# Tuning a nanobody against a bacterial beta-xylanase

The target was a bacterial beta-xylanase, an enzyme that cleaves the plant polysaccharide xylan. The site was a largely helical patch of its surface, and the binder was a 118-residue nanobody.

Target sequence: MNEAINEDGTLRASIWQQKLGNDYIARAFQYAHEADPDALLFYNDYGNEYSAVKREAILALVNGLKSRGIPINGIGLQMHTRYNQSDANLAIAINSAAQTGLKVHIAELDIAVNPDNNQSLTFTSSLAQQQAEKYKFIVKTYNAIPKAQQFGITTWNLTDGDTWITGEYSRPDWPLPFDSNYKRKAAYQGILEGLK

Starting nanobody: QVQLVETGGGLVQAGGSLRLSCATSGFSVSTSFGGWYRQAPGKERELVASIFVTDTKVYADSVKGRFTISRDNAKNTISLEMNSLKPDDTAVYYCNIIDTSDTGFTNWGQGTQVTVSS

The predicted pose of the binder on its target:
Amino acid sequence: MNEAINEDGTLRASIWQQKLGNDYIARAFQYAHEADPDALLFYNDYGNEYSAVKREAILALVNGLKSRGIPINGIGLQMHTRYNQSDANLAIAINSAAQTGLKVHIAELDIAVNPDNNQSLTFTSSLAQQQAEKYKFIVKTYNAIPKAQQFGITTWNLTDGDTWITGEYSRPDWPLPFDSNYKRKAAYQGILEGLK
Amino acid sequence: QVQLVETGGGLVQAGGSLRLSCATSGFSVSTSFGGWYRQAPGKERELVASIFVTDTKVYADSVKGRFTISRDNAKNTISLEMNSLKPDDTAVYYCNIIDTSDTGFTNWGQGTQVTVSS
Repeated sequence: MNEAINEDGTLRASIWQQKLGNDYIARAFQYAHEADPDALLFYNDYGNEYSAVKREAILALVNGLKSRGIPINGIGLQMHTRYNQSDANLAIAINSAAQTGLKVHIAELDIAVNPDNNQSLTFTSSLAQQQAEKYKFIVKTYNAIPKAQQFGITTWNLTDGDTWITGEYSRPDWPLPFDSNYKRKAAYQGILEGLK
Repeated sequence: QVQLVETGGGLVQAGGSLRLSCATSGFSVSTSFGGWYRQAPGKERELVASIFVTDTKVYADSVKGRFTISRDNAKNTISLEMNSLKPDDTAVYYCNIIDTSDTGFTNWGQGTQVTVSS
């Protein structure tokens, strides 16, 4: 299940809600489990690290499904984030997800360095180092949750040449661990240090 | 830096009870996420119980109905009341309290040993 919660913490209107009623999320997990009882079923969303309102709504949804015995195995944090995101807020997002007792997946990780859409920005060594420290912090924080709950960390592609951000927002950005020539960035080393 | 101090462990016979306490300084438990975890020898650390900022409580299936997590704002503690203890509950118990302030406390304490004899 993906992105069912609005920015204000309310349930997103959809054809699924209209066809299955207000309980459609629980029904979707039940149908998926019936179709494949061995599949690990995740709720995936964004905003845990920058919206307390959305984070609390996501946690309430997931904990509510668990308390009802609905087959849910994990929570996904998309973590489309930025180089200057608060370390405290990232820690709250990761560790509050772990406190659900579910598997935790950092599902779509990228770390923008040009969130303000400066068309003349270049990828300086200062931005590269700040990005690397943010990758390191996220990985280190994730690596400290219970190992049985560590489903994985997935970056949202591999190289800056393949990022969704430049197409979606028409802006220069360098959010990924490898550059457009497939060379390791400082971010790659930050990930390795976070794993130690 | 803020430290977590776990207390209340010990040796108890099966069917017995213990109350674990996690004390912190430097921030308030009233606006925190609190968790109790355990690690048995040769096993990985697992969540036992948690209490969310909203006071929503989550329990591992193996402890539901026997364990109760609570918050005491006056003592600034998160506690775990453990009843009907079983030998399988033998582990080192750790607390982890998530401070919602800018410091984002995420460190593990040293833990407290719980041993349940048959």

Numbering is sequential along each chain, with no antibody scheme applied. All structures here were computed, and each effect reflects a predicted assessment of the interface, not a measurement.

In the starting model, CDR1 and CDR2 lay against the target's Leu59, Asn63, Ser96, Gln99 and Thr100, while CDR3 covered Ile92, Asn95 and Gln99. The framework reached across to the target's Pro146 to Ala148. Each round made replacements in the best nanobody so far, the reference, and was compared with it.

## Round 1: T54G+V58G+T100V

Predicted binding after T54G+V58G+T100V was much weaker, so the starting design remained the reference. Binder Thr54 had grazed the target's Glu56, Val58 its Asn63, Lys66, Gln99 and Thr100, and the CDR3 threonine its Ile92. The variant could not be placed reliably, a result these light contacts did not explain.

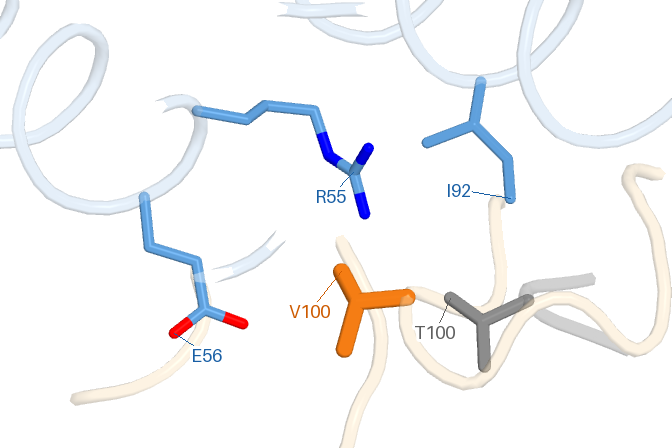
T100V near target Arg55, Glu56 and Ile92, with the old side chain gray, the new one orange and target residues blue. Here and below, any dashes link polar atoms that lie close in one sampled model; the text goes by what most predictions agree on, which may be fewer bonds.

## Round 2: F105T+T106S

The F105T+T106S change seemed to help predicted binding, and it became the reference. In CDR3, Phe105 had made no lasting contact, whereas threonine brushed the target's Ala91 and Asn95. Ser106 touched that asparagine more lightly than Thr106 had.

The framework contacts shifted too: Tyr37 gained a hydrogen bond to the backbone of target Ala98, while Glu44 lost its bond to the backbone of target Ala148. Smaller CDR3 side chains may have let the nanobody settle differently, though neither replacement was tested alone.

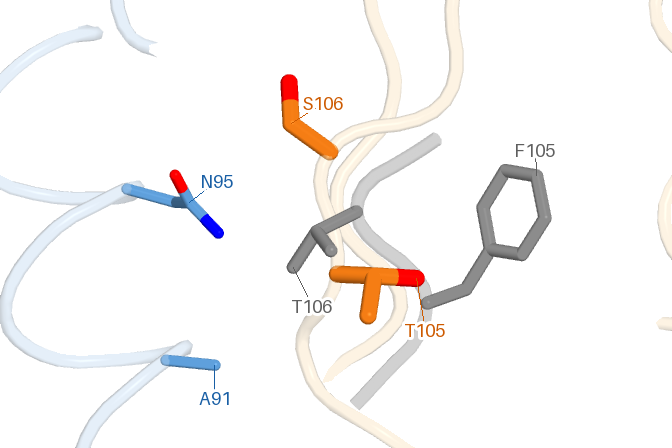
F105T+T106S beside target Ala91 and Asn95.

## Round 3: F52K+Y59E+G104W

As far as predicted binding went, F52K+Y59E+G104W was highly detrimental and was dropped. No dependable complex emerged. Binder Phe52 had rested against the target's Leu59, Asn63, Gln99 and Thr100, and a charged, flexible lysine was probably a poor substitute for that ring. Binder Gly104 had hydrogen-bonded through its backbone to target Asn95, an approach that tryptophan could have obstructed. Binder Tyr59 had only skimmed target Lys66.

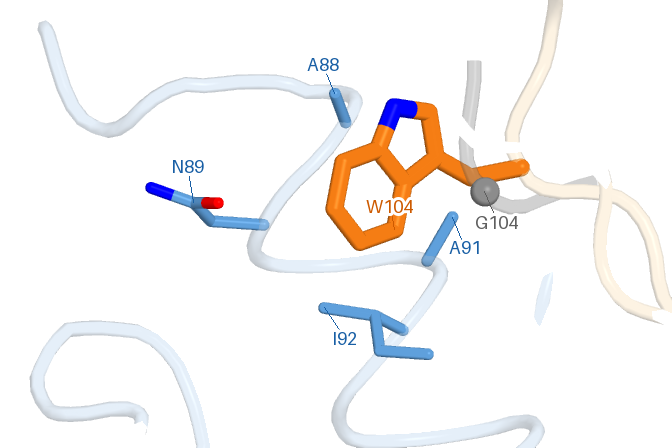
G104W near target Ala88, Asn89, Ala91 and Ile92.

## Round 4: S28T+T54G+D55G

Binding after S28T+T54G+D55G was predicted to be stronger, and all three were carried forward. Binder positions 28 and 55 made no consistent contact before or after. Gly54 touched target Glu56 more lightly than threonine had, and the backbone of binder Tyr59 gained a hydrogen bond to target Lys66.

Adjacent glycines may have eased the CDR2 turn, and removing Asp55 took a negative charge from the neighborhood of the target's glutamate. Either could have contributed.

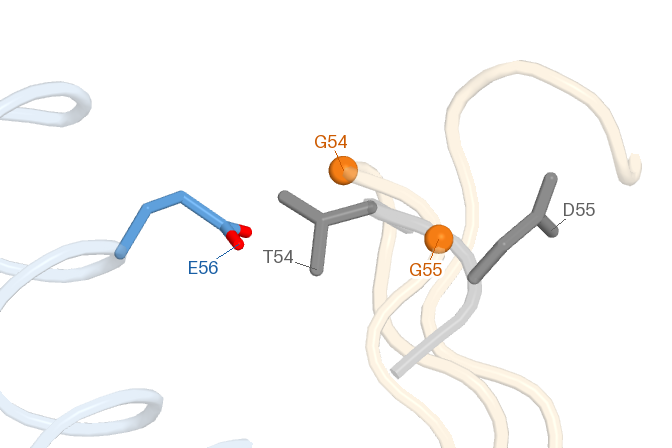
T54G+D55G beside target Glu56.

## Round 5: F33N+V58G+T100V

The F33N+V58G+T100V change appeared to improve modelled binding, giving a new reference. Binder Phe33 had leaned on the target's Leu59 and Ser96. Asparagine instead hydrogen-bonded to Ser96 and Gln99, its amide suiting those polar partners. Binder Val100 kept the contact with target Ile92, now as a fully nonpolar pairing.

Gly58 gave up valine's packing against target Asn63 and Thr100, and CDR2 rearranged its contacts. Its Lys57 and Tyr59 lost backbone hydrogen bonds, but Gly54 gained one to target Glu56, and Thr56 settled against target Ala60 and Asn63. Notably, all the replacements from round 1 were now in the reference, so their effect seemed to depend on the surrounding sequence.

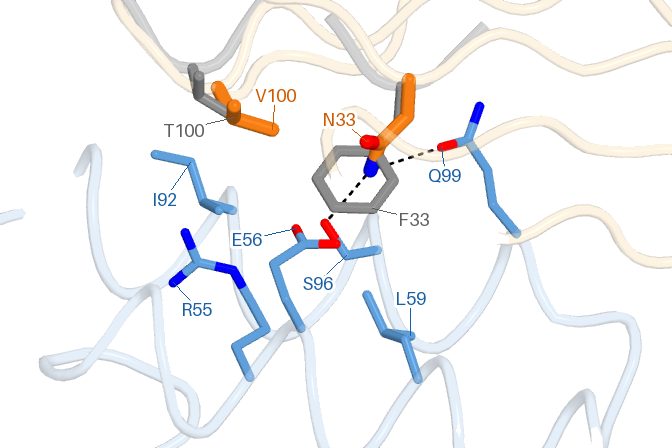
F33N+T100V among target Glu56, Leu59, Ile92, Ser96 and Gln99.

## Round 6: N33H+S50L+I98H

For predicted binding, N33H+S50L+I98H was a severe setback and was discarded. All three binder positions had met target Gln99: Asn33 by a hydrogen bond, Ser50 by a bond to its backbone, and Ile98 by packing against it and Asn95. The variant had no trustworthy placement. Leucine cannot replace a serine's hydroxyl, and the histidine rings may have crowded this spot.

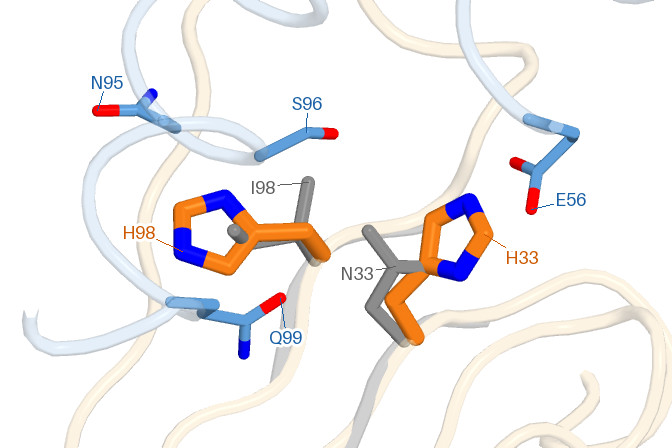
I98H+N33H laid onto the earlier design's pose, near target Asn95, Ser96 and Gln99.

## Round 7: N96R+I98L+G104A

Computed binding after N96R+I98L+G104A was far weaker, and the reference stood. Binder Asn96 had hydrogen-bonded to target Gln99 through both backbone and side chain, while Ile98 and Gly104 held target Asn95. With the binding geometry now uncertain, the cause could only be inferred. Arginine is much longer than asparagine, leucine branches differently from isoleucine, and even alanine restricts the backbone angles open to glycine.

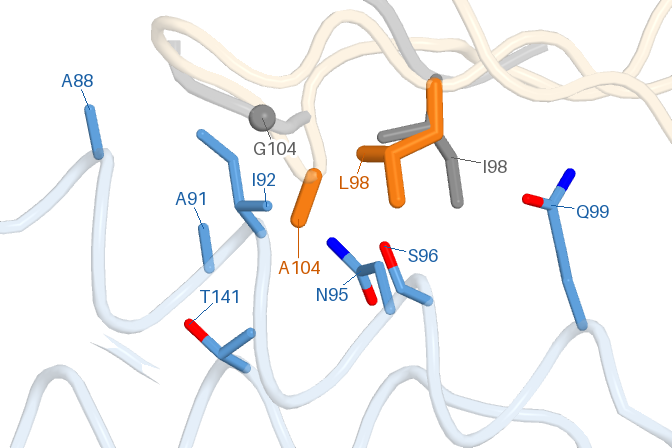
I98L+G104A laid onto the earlier design's pose, near target Ala91, Ile92, Asn95 and Gln99.

## Round 8: T56K+G58V+I98P

The T56K+G58V+I98P change seemed to hurt predicted binding badly and was not kept. Again the complex was poorly defined. Lysine put a long charged chain where binder Thr56 had fitted against target Ala60 and Asn63, and valine restored bulk at nearby position 58. Proline may have distorted the CDR3 backbone while removing isoleucine's contacts with target Asn95 and Gln99.

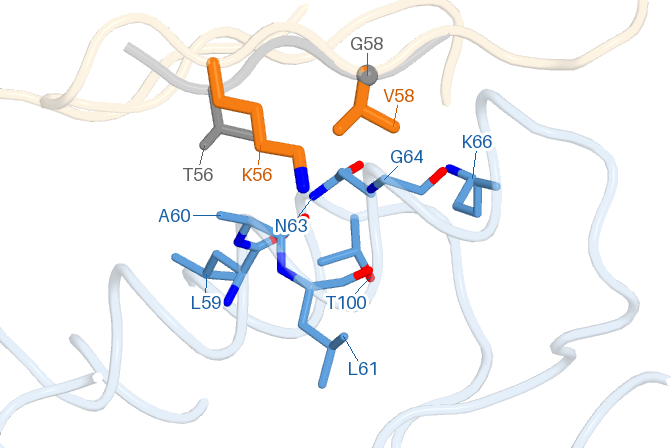
T56K+G58V laid onto the earlier design's pose, near target Ala60, Asn63, Lys66 and Thr100.

## Round 9: N33Y+G58S

In terms of expected binding, N33Y+G58S was strongly unfavorable and was set aside. Locally it looked attractive. Binder Tyr33 hydrogen-bonded to target Arg55 and Glu56 and lay against Leu59, Ser96 and Gln99, while binder Ser58 bonded to target Lys66.

However, Asn33's hydrogen bonds were gone, as were those from binder Tyr37 to target Gln149 and from the binder's Asn96 backbone to target Gln99. Binder Thr56 also left target Ala60. The new contacts apparently did not make up for the old ones.

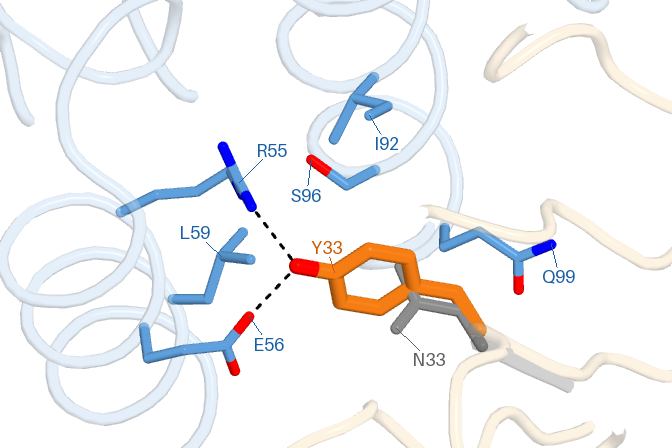
N33Y among target Arg55, Glu56, Leu59, Ser96 and Gln99.

## Round 10: V53T+K57I+T105F

Binding after V53T+K57I+T105F was predicted to be much poorer, leaving the reference in place. Binder Val53, Lys57 and Thr105 had only grazed target Glu56, Asn63 and Asn95, respectively. The variant lacked a credible docking geometry, and such marginal contacts did not account for that. An effect on loop shape was possible.

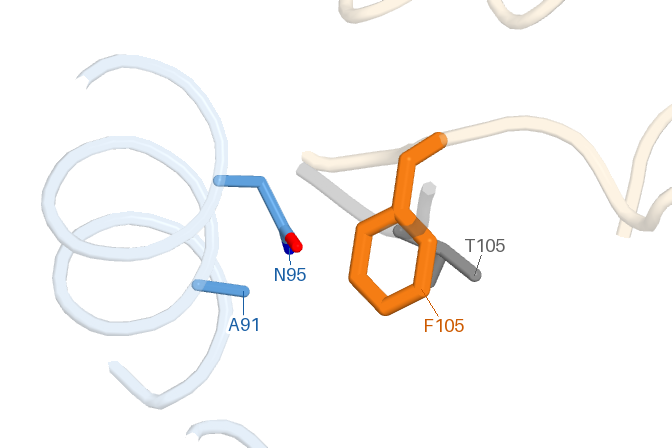
T105F near target Ala91 and Asn95.

## Round 11: T56V+N96S+G104N

The T56V+N96S+G104N change looked very damaging to modelled binding and was rejected. No reliable arrangement was found. Valine kept the shape of binder Thr56, beside target Ala60 and Asn63, but lacked its hydroxyl. Serine may have been too short to reproduce binder Asn96's side-chain bond to target Gln99, and asparagine added bulk where Gly104's backbone had met target Asn95.

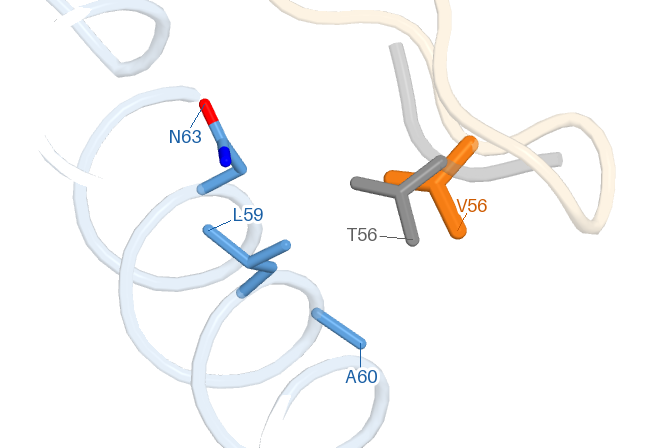
T56V laid onto the earlier design's pose, near target Leu59, Ala60 and Asn63.

## Round 12: G54A+T56G+T105I

As for predicted binding, G54A+T56G+T105I did considerable harm and went no further. Binder Ala54 lost glycine's backbone hydrogen bond to target Glu56, and Gly56 lost threonine's packing against target Ala60 and Asn63. Binder Ile105 merely brushed target Ala91 and Asn95. Farther away, the bonds from binder Asn33 to target Gln99 and from Tyr37 to target Gln149 disappeared, suggesting that the tip of CDR2 helped position the rest of the interface.

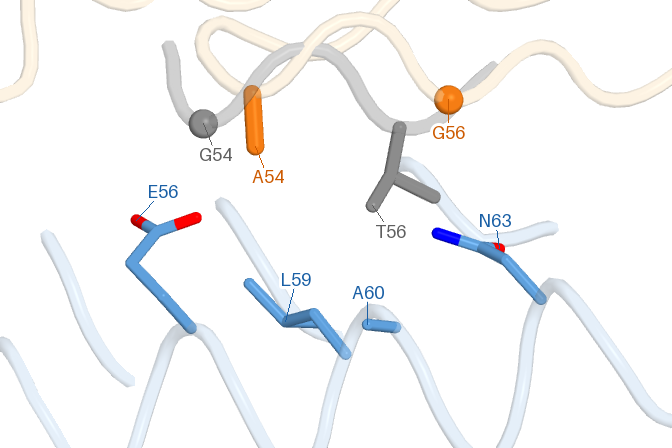
T56G+G54A near target Glu56, Leu59, Ala60 and Asn63.

## Round 13: N33L+G58A+I98V

Modelled binding after N33L+G58A+I98V fell sharply, and the reference was retained. Binder Leu33 still touched target Ser96 and Gln99 but could not hydrogen-bond through its side chain. The shorter Val98 kept target Asn95 and lost Gln99, while Ala58 made only glancing contacts. Binder Tyr37 and Gly54 also lost their hydrogen bonds to the target. Leucine is close to asparagine in size, which hinted that polarity mattered at position 33.

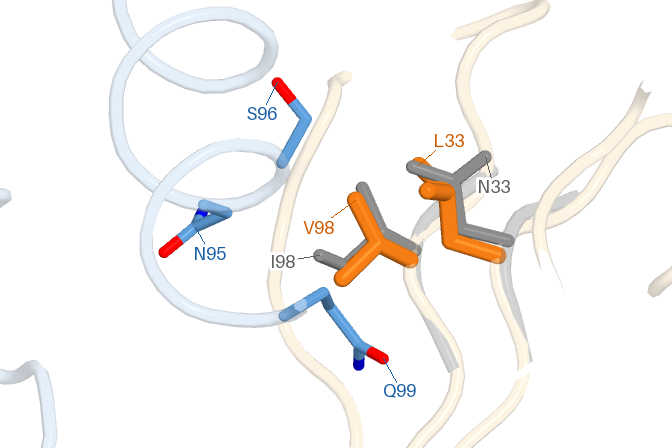
I98V+N33L beside target Asn95, Ser96 and Gln99.

## Round 14: T28S+G58V+T105F

The T28S+G58V+T105F change, which restored three starting residues, seemed to weaken predicted binding greatly and was abandoned. Binder Ser28 and Phe105 made no persistent contact, and Val58 skimmed target Asn63, Lys66, Gln99 and Thr100.

The nanobody shifted, with Asn33 trading target Ser96 and Gln99 for Glu56, and Tyr37 losing its bond to the backbone of target Ala98. A side chain at position 58 may have hindered the close seating of CDR2, although Phe105 could also have been responsible.

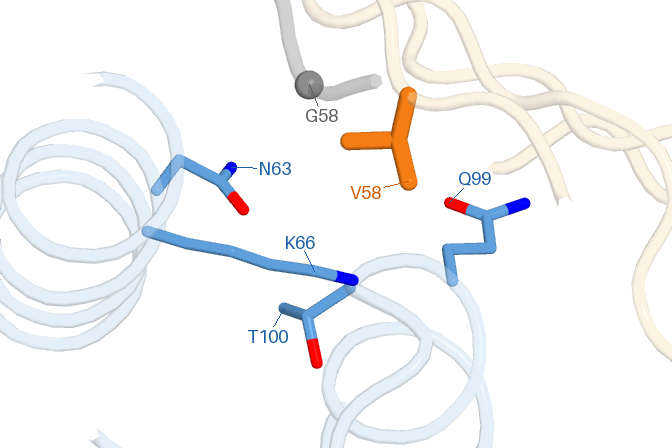
G58V near target Asn63, Lys66, Gln99 and Thr100.

## Round 15: F52L+G54Q+G104T

Where predicted binding was concerned, F52L+G54Q+G104T was markedly detrimental and was not adopted. The variant could not be positioned with any certainty. Leucine kept binder position 52 hydrophobic but lacked the broad ring that had covered target Leu59, Gln99 and Thr100. The other replacements removed glycines whose backbones had bonded to target Glu56 and Asn95, possibly straining both loops.

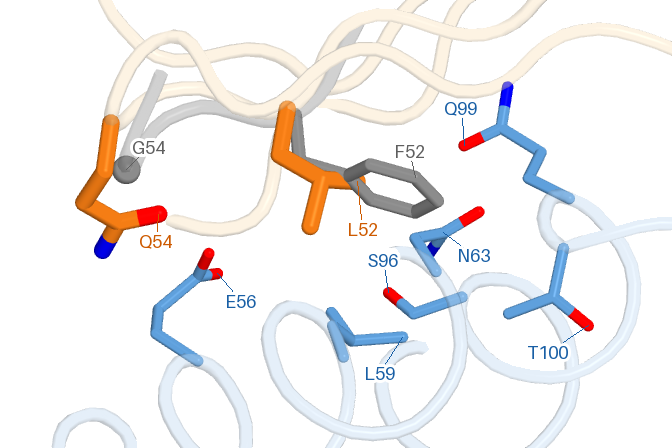
F52L+G54Q laid onto the earlier design's pose, near target Glu56, Leu59, Gln99 and Thr100.

## Round 16: N96L+T103L

Binding after N96L+T103L was predicted to be weaker, and the reference held. Binder Leu96 kept the backbone hydrogen bond to target Gln99 and leaned on Asn95, but lost the side-chain bond. Position 103 stayed peripheral, brushing target Ala88 and Ile92 instead of Ala88 and Ala91. The nanobody moved, and its Asn33 lost the bonds to target Ser96 and Gln99. The binder's two asparagines may therefore have worked together to fix its position.

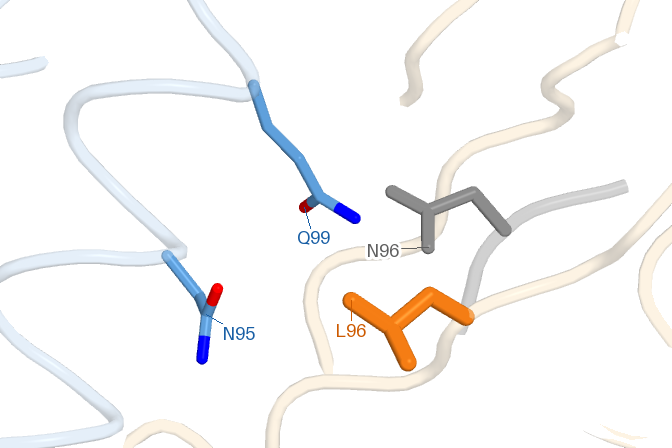
N96L beside target Asn95 and Gln99.

## The best design and what this target favors

The best design was the reference from round 5, with much stronger predicted binding than the start and a confidently modelled interface. It carried S28T+F33N+T54G+D55G+V58G+T100V+F105T+T106S.

Final nanobody: QVQLVETGGGLVQAGGSLRLSCATSGFTVSTSNGGWYRQAPGKERELVASIFVGGTKGYADSVKGRFTISRDNAKNTISLEMNSLKPDDTAVYYCNIIDVSDTGTSNWGQGTQVTVSS

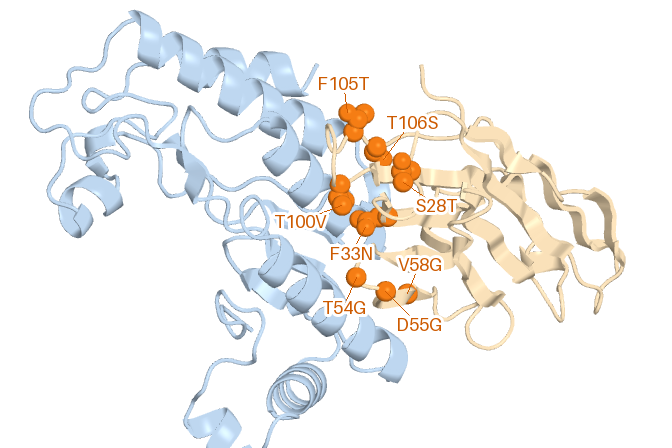
The whole final complex, with the target pale blue, the binder pale orange and side chains that differ from the start as orange spheres.

Because replacements always came in groups, the preferences at single positions remain inferences. The predictions favored an interface centered on target Gln99, held by small polar binder side chains: Asn33, which also bonded to target Ser96, together with Ser50 and Asn96. Around these they favored nonpolar packing, with an aromatic Phe52 over target Leu59 and Thr100, Ile98 against target Asn95 and Gln99, and Val100 on target Ile92.

In the binder's loops, they favored glycine at 54 and 104, whose backbones bonded to target Glu56 and Asn95, along with glycine at 58, a compact Thr56 against target Ala60 and Asn63, and small residues at 105 and 106. The framework completed the surface. Its Tyr37 bonded to target Ala98 and Gln149, Trp108 lay on target Pro146, Leu47 covered target Gln99 to Gly101, and Lys64 bonded to the backbone of target Lys66 and Ser67.

The predictions disfavored variants that added side chains at those glycines, replaced Phe52 or Ile98, or exchanged the polar residues around target Gln99 for bulky or hydrophobic ones, even when doing so created new contacts.